# Side-chain replacements in a minibinder for a LysR family regulator

A lysine stands amid leucines, isoleucines and valines on a largely helical surface of the target, a LysR family transcriptional regulator from Paenibacillaceae, of which the sequence here may be one domain. All structures and binding changes described below are predictions from a computational model, not experimental observations.

Target sequence: MSIWLIGSLEGGYFVELRQLEYFIQICKSGSFTKAKEELGVTQPTLSQQIRVLEDENNIPLFDRVNRGVEVTEAGKVLLNKGNAIMELLEEVRNEIHNRRHKTIESISIGC

Starting binder, 63 residues: SPDDQIEIFLIRLFVQVARENPPVASAILRALRKFYERNGNSPEAEEAFEEAVREIREIARAA

In silico complex, binder last:
Amino acid sequence: MSIWLIGSLEGGYFVELRQLEYFIQICKSGSFTKAKEELGVTQPTLSQQIRVLEDENNIPLFDRVNRGVEVTEAGKVLLNKGNAIMELLEEVRNEIHNRRHKTIESISIGC
Amino acid sequence: SPDDQIEIFLIRLFVQVARENPPVASAILRALRKFYERNGNSPEAEEAFEEAVREIREIARAA
Repeated sequence: MSIWLIGSLEGGYFVELRQLEYFIQICKSGSFTKAKEELGVTQPTLSQQIRVLEDENNIPLFDRVNRGVEVTEAGKVLLNKGNAIMELLEEVRNEIHNRRHKTIESISIGC
Repeated sequence: SPDDQIEIFLIRLFVQVARENPPVASAILRALRKFYERNGNSPEAEEAFEEAVREIREIARAA
């Protein structure tokens, strides 16, 4: 968790890990209102970050229709590939923890 | 295409993660290669992938 620092750089021309996490949470929660509560952010912050993501990539991710938001076809692709990235990053995090754990066990055994 | 744009920006996300976490840049590079094997086969995505590989390798070398 702490190994993944989010949003420390000025930059806005690439998808940031935070923006991806926000997008995924909105899709999981089914609404901006629920997602903001899960993320512990304000709705203006959440909405702005999604708008930046959409504008910077020129990719509409949500349709603001009727009673909420629906995920566009591009949004479904981002969700699927974004989840794959989060899994791969979690594997990296686990590899690091396993190396630290394995090293501690080796020292104990060798003593 | 929209899928290419998404893939390119996701590839670039690996670079940002490596920049913010230099000691694990080599592990990030391996994750990027796994991601690309599953997804990439357009000229635009390939170019983005190769550039990202070079950038992350430099981060790993400097760390």

The binder's first helix lies against target residues including L17, L78, I85 and the lysine, K81, while its second runs along L88, V92 and I96. Every replacement is made in the binder, and each design is compared with the baseline, the best design up to that point.

## Design 1: E7S

E7S ranks higher than the starting binder and becomes the baseline. The glutamate in helix 1 has no steady target contact, whereas the serine hydrogen-bonds to target K81. A short hydroxyl side chain is apparently better placed to meet this lysine than a longer acid, despite the acid's complementary charge.

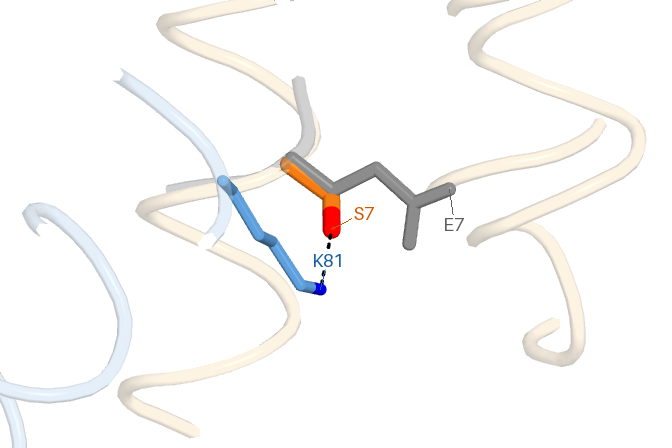
E7S beside target K81, with the old side chain in gray, the new one in orange and target residues in blue. Throughout, dashed lines are the polar contacts of just the one model drawn; a bond that most other predictions lack is treated as absent in the text.

## Design 2: L10W, R12S and A31W

Together, L10W, R12S and A31W score far below the baseline. The model can no longer place the binder reliably, so the new contacts are unknown. Beforehand, binder L10 rests against target L78, K81 and I85, A31 grazes L88 and V92, and R12 has no steady partner. The bulky tryptophans may crowd the interface, but no single replacement can be blamed.

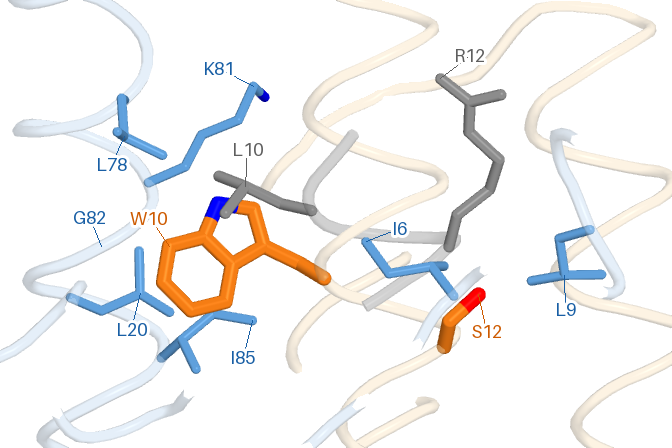
L10W and R12S, with target residues including L20, L78, K81 and I85.

## Design 3: Q16M and V17F

The pair Q16M and V17F ranks far worse. Binder Q16 lies against target Y13, while the methionine only brushes target E16. The phenylalanine presses against target W4, L17 and L89, where valine lightly touches the leucines. This added hydrophobic contact brings no net benefit, and the contacts do not reveal which replacement causes the drop.

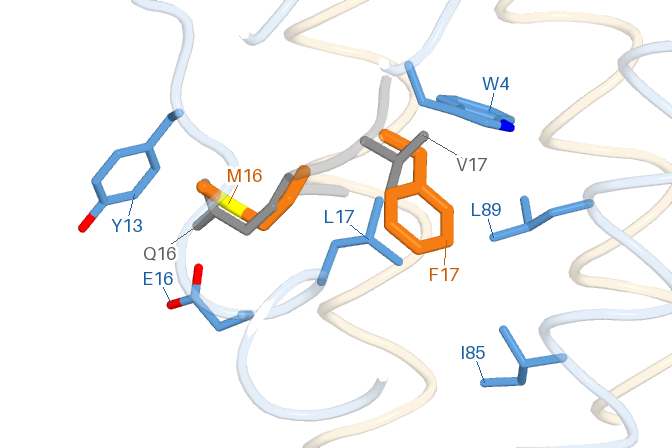
V17F and Q16M, with target W4, Y13, E16, L17, I85 and L89.

## Design 4: I8V, Q16R and E51R

With I8V, Q16R and E51R, the ranking is essentially unchanged. The arginine at binder position 16 exchanges contact with target Y13 for a salt bridge to E56, while positions 8 and 51 have no steady target contact in either form. Binder E20 also comes near the like-charged target E16, which may offset any gain.

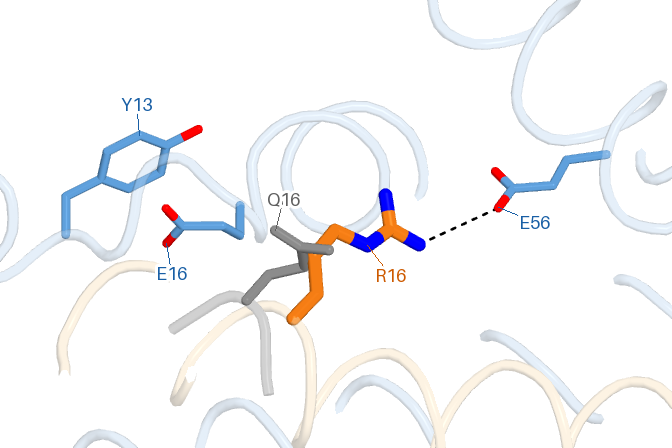
Q16R with target Y13, E16 and E56.

## Design 5: I8V

Alone, I8V scores level with the baseline. Neither side chain touches the target steadily in this setting, which probably explains why removing a methyl group matters so little.

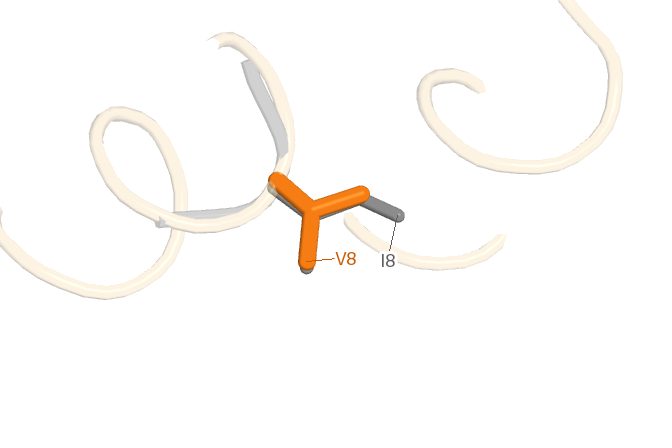
I8V, with no target residue close enough to be drawn.

## Design 6: V24A

V24A makes no appreciable difference to the ranking. Valine and alanine both reach target I96 from helix 2, so a small side chain seems sufficient here. Valine stays in the baseline.

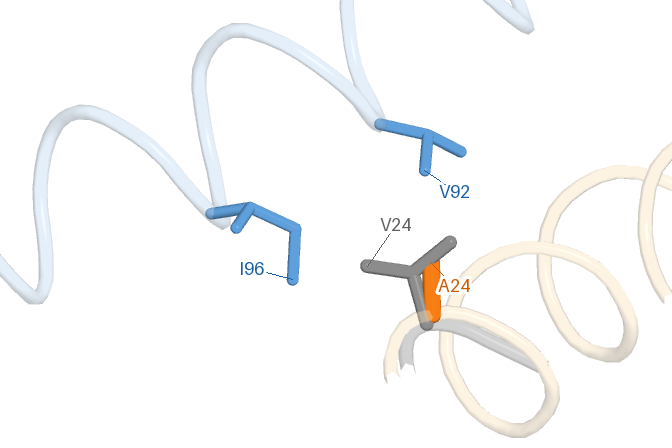
V24A with target V92 and I96, the old binder laid onto the new pose.

## Design 7: I8V, Q16R and V24A

Combining I8V, Q16R and V24A again ranks about the same. Binder position 8 remains out of contact, and A24 still meets target I96. The arginine leaves target Y13 and this time pairs with E16 rather than E56. Its changing partner suggests a mobile, exposed salt bridge that contributes little.

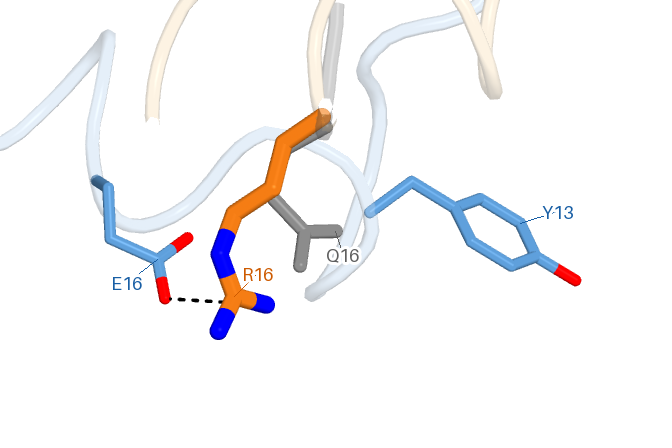
Q16R with target Y13 and E16.

## Design 8: E20N

E20N scores on a par with the baseline. Like the glutamate, the asparagine lies against target loop residues Y13 and F14, so this contact does not appear to need a negative charge. The baseline still carries only E7S.

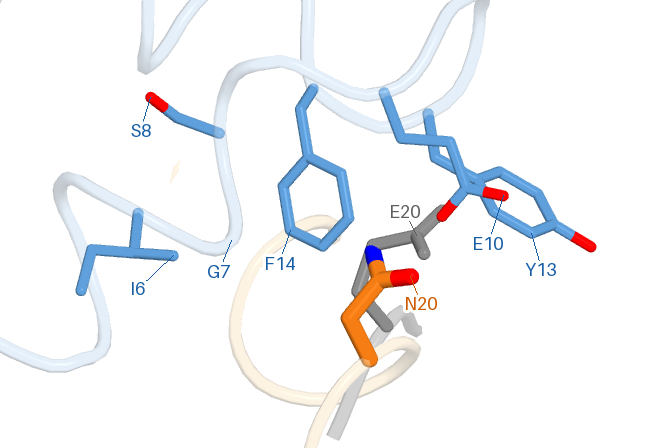
E20N with target residues including E10, Y13 and F14.

## Design 9: P2I, F9M and P23D

The set P2I, F9M and P23D ranks higher, and all three replacements are carried forward. Binder I2 settles against target A74, which proline only grazes. Binder F9 contacts target E16, L53 and N57, whereas M9 keeps N57 and turns to Y13, F14 and V15. D23 comes just within reach of target R100, where proline has no steady contact.

Elsewhere, binder D3 gains a salt bridge to target K81, and Q5 gains contact with Y13 and a hydrogen bond to the N57 backbone, while N39 no longer packs against K81. Flexible methionine may follow the target loop better than a rigid ring does, but the gain belongs to the set as a whole.

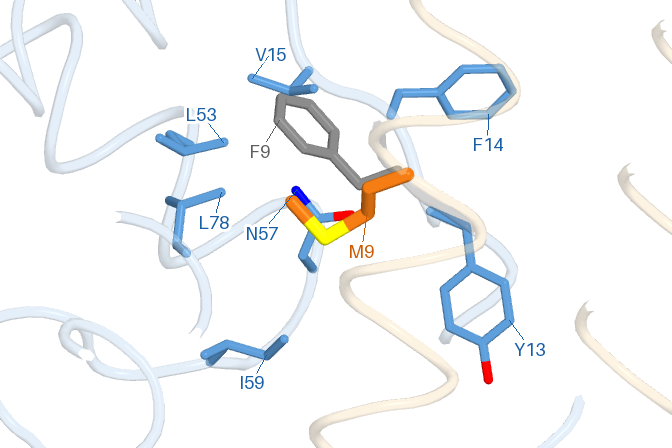
F9M with target residues including Y13, F14, V15, L53 and N57.

## Design 10: L10M and A31S

L10M with A31S leaves the ranking about where it is. The methionine retains the leucine's contacts with target L78 and K81 but loses I85, and serine skims L88 and V92 just as alanine does. Both stay close to the original size, which may be why they are tolerated when the tryptophan-containing design 2 is not.

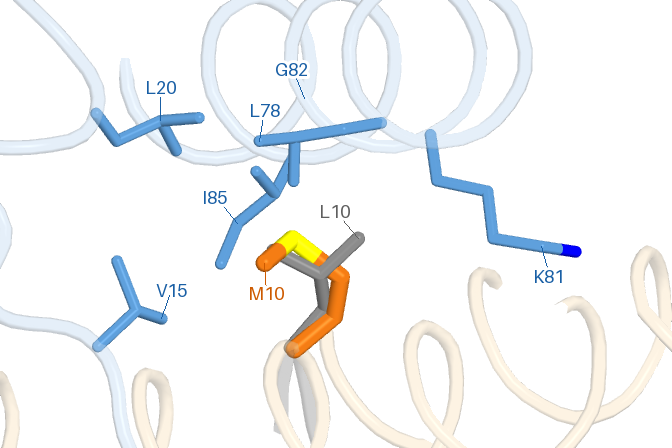
L10M with target residues including L78, K81 and I85.

## Design 11: Q5N and F35W

Q5N and F35W together score neither above nor below the baseline. The shorter asparagine hydrogen-bonds to target Y13 but gives up I59 and the N57 backbone. The tryptophan keeps the phenylalanine's contacts with target K81 and I85, adds A84 and L88, and hydrogen-bonds to the K81 backbone. Binder K34 loses its salt bridge to target E91, so gains and losses may cancel.

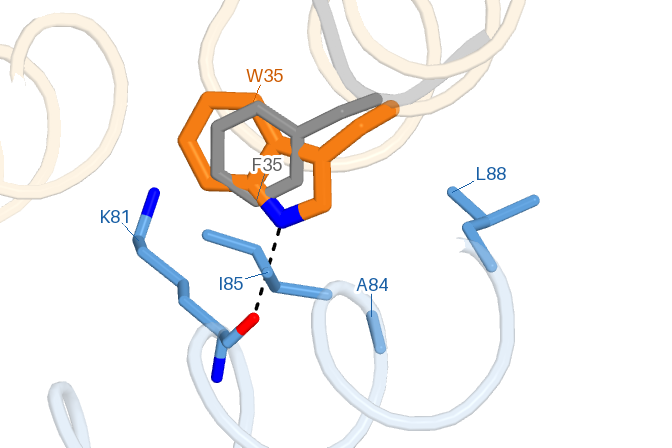
F35W with target K81, A84, I85 and L88.

## Design 12: R12F, V24Q and A27V

A design with R12F, V24Q and A27V ranks lower. In the baseline, binder R12 now lies against target Y13 and hydrogen-bonds to the backbone of G12 and Y13. Phenylalanine cannot form these bonds and contacts target W4 instead. Q24 and V27 retain target I96 and V92, respectively. Losing the hold on the loop is a plausible cause, though the larger helix 2 residues could also contribute.

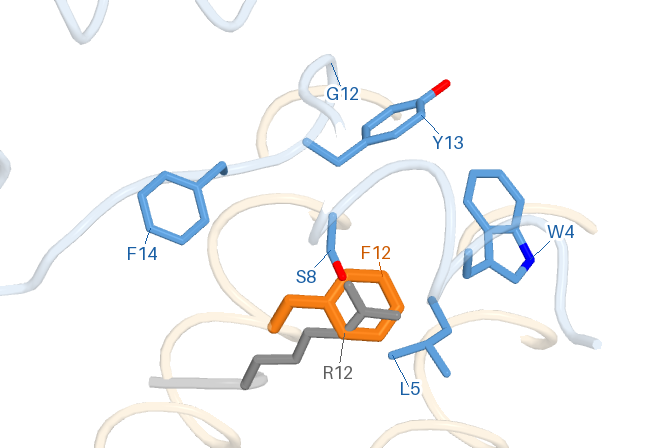
R12F with target residues including W4, G12, Y13 and F14.

## Design 13: L13V, K34L and N39S

L13V, K34L and N39S jointly score below the baseline. Valine at binder position 13 keeps target V15 and L17 but no longer reaches E16 or I85. L34 still touches target L88 but cannot make the lysine's salt bridge to E91. S39 only grazes target K81, losing the backbone hydrogen bond made at this position. Each replacement gives something up, and any could account for the decline.

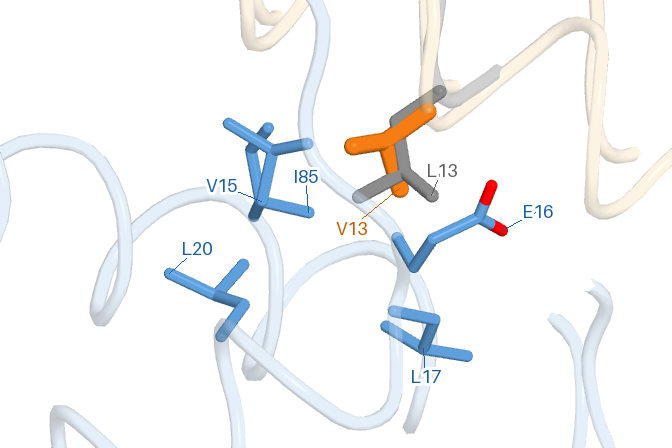
L13V with target V15, E16, L17, L20 and I85.

## Design 14: F14L and V24A

F14L with V24A ranks better, and both enter the baseline. Binder F14 contacts target I85, while the leucine meets both I85 and L89. A24 retains target I96, and binder I28 gains V92. Because V24A alone is neutral on an earlier baseline, the leucine is the likelier contributor, perhaps fitting this aliphatic patch better than a flat ring. The pair is not separated on this baseline, however.

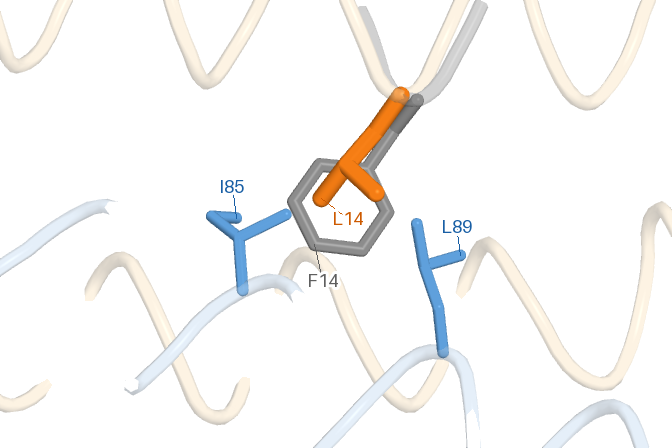
F14L with target I85 and L89.

## Design 15: L14I, A24L and F35W

The combination of L14I, A24L and F35W ranks worse. Binder I14 keeps target I85 and L89, L24 keeps I96, and W35 makes the same extended contacts as in design 11. The losses lie elsewhere: binder D23 parts from its salt bridge with target R100, and I28 leaves V92. The larger side chains may displace helix 2, although the altered branching at position 14 could also matter.

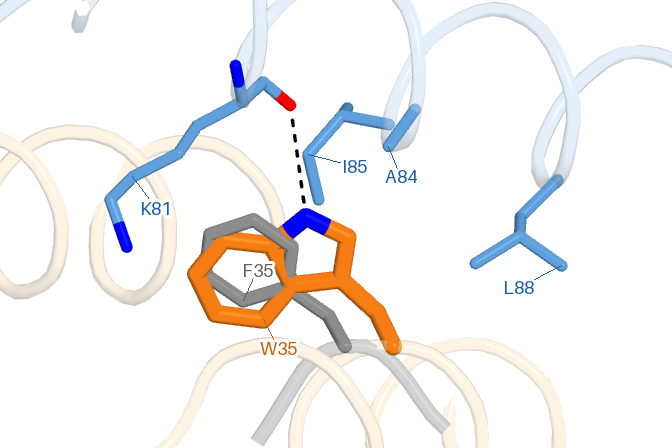
F35W with target K81, A84, I85 and L88.

## Design 16: I6V

I6V ranks about even with the baseline and is not retained. The valine loses target A74 but keeps V77, L78 and K81, while binder I2 picks up V77. The remaining hydrophobic contact appears sufficient.

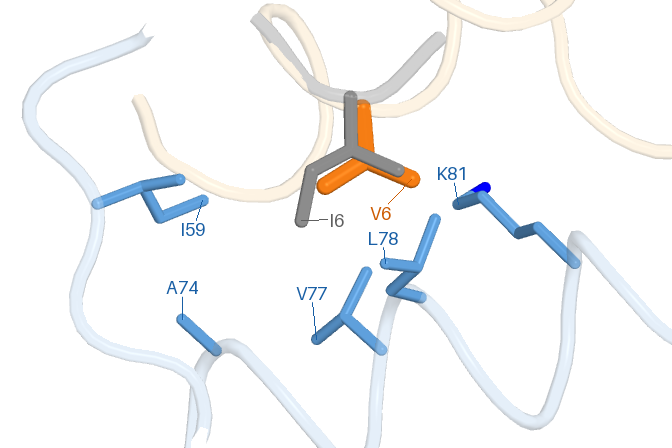
I6V with target I59, A74, V77, L78 and K81.

## The final binder and what the target favors

The best overall is design 14, which carries P2I, E7S, F9M, F14L, P23D and V24A. It ranks far higher than the starting binder, and its interface is predicted with confidence.

Final sequence: SIDDQISIMLIRLLVQVARENPDAASAILRALRKFYERNGNSPEAEEAFEEAVREIREIARAA

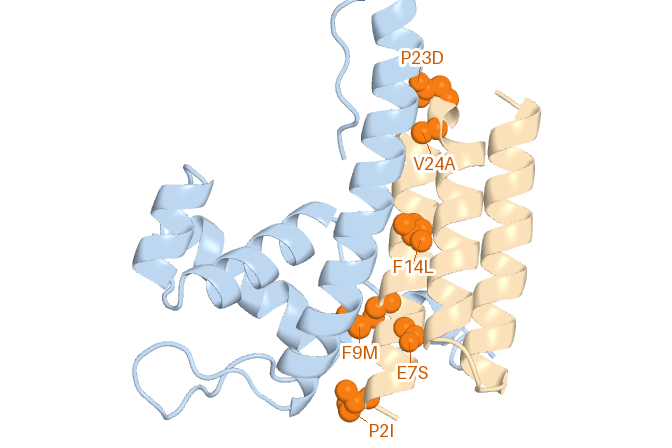
The final complex, with the target in pale blue, the binder in pale orange and side chains that differ from the start as orange spheres.

The predictions favor a medium-sized, nonaromatic hydrophobic face on helix 1. Binder I2, I6, L10 and L14 cover the target from A74 to L89, while M9 and L13 meet the stretch from Y13 to L17. On helix 2, A24, A27 and I28 lie against target I96 and V92, and F35 against K81 and I85.

Target K81 is best served by polar partners around this core: binder S7, the only replacement that improves the ranking when tested alone, together with D3 and N39. Along the edge, binder D23, R30 and K34 complement the charges of target R100, E95 and E91.

The predictions argue against added bulk at binder positions 10, 17, 24, 27 and 31, against shortening L13, and against removing the polar contacts of R12, K34 and N39, although each caution rests on combined replacements. Additional contacts or salt bridges do not by themselves ensure stronger predicted binding.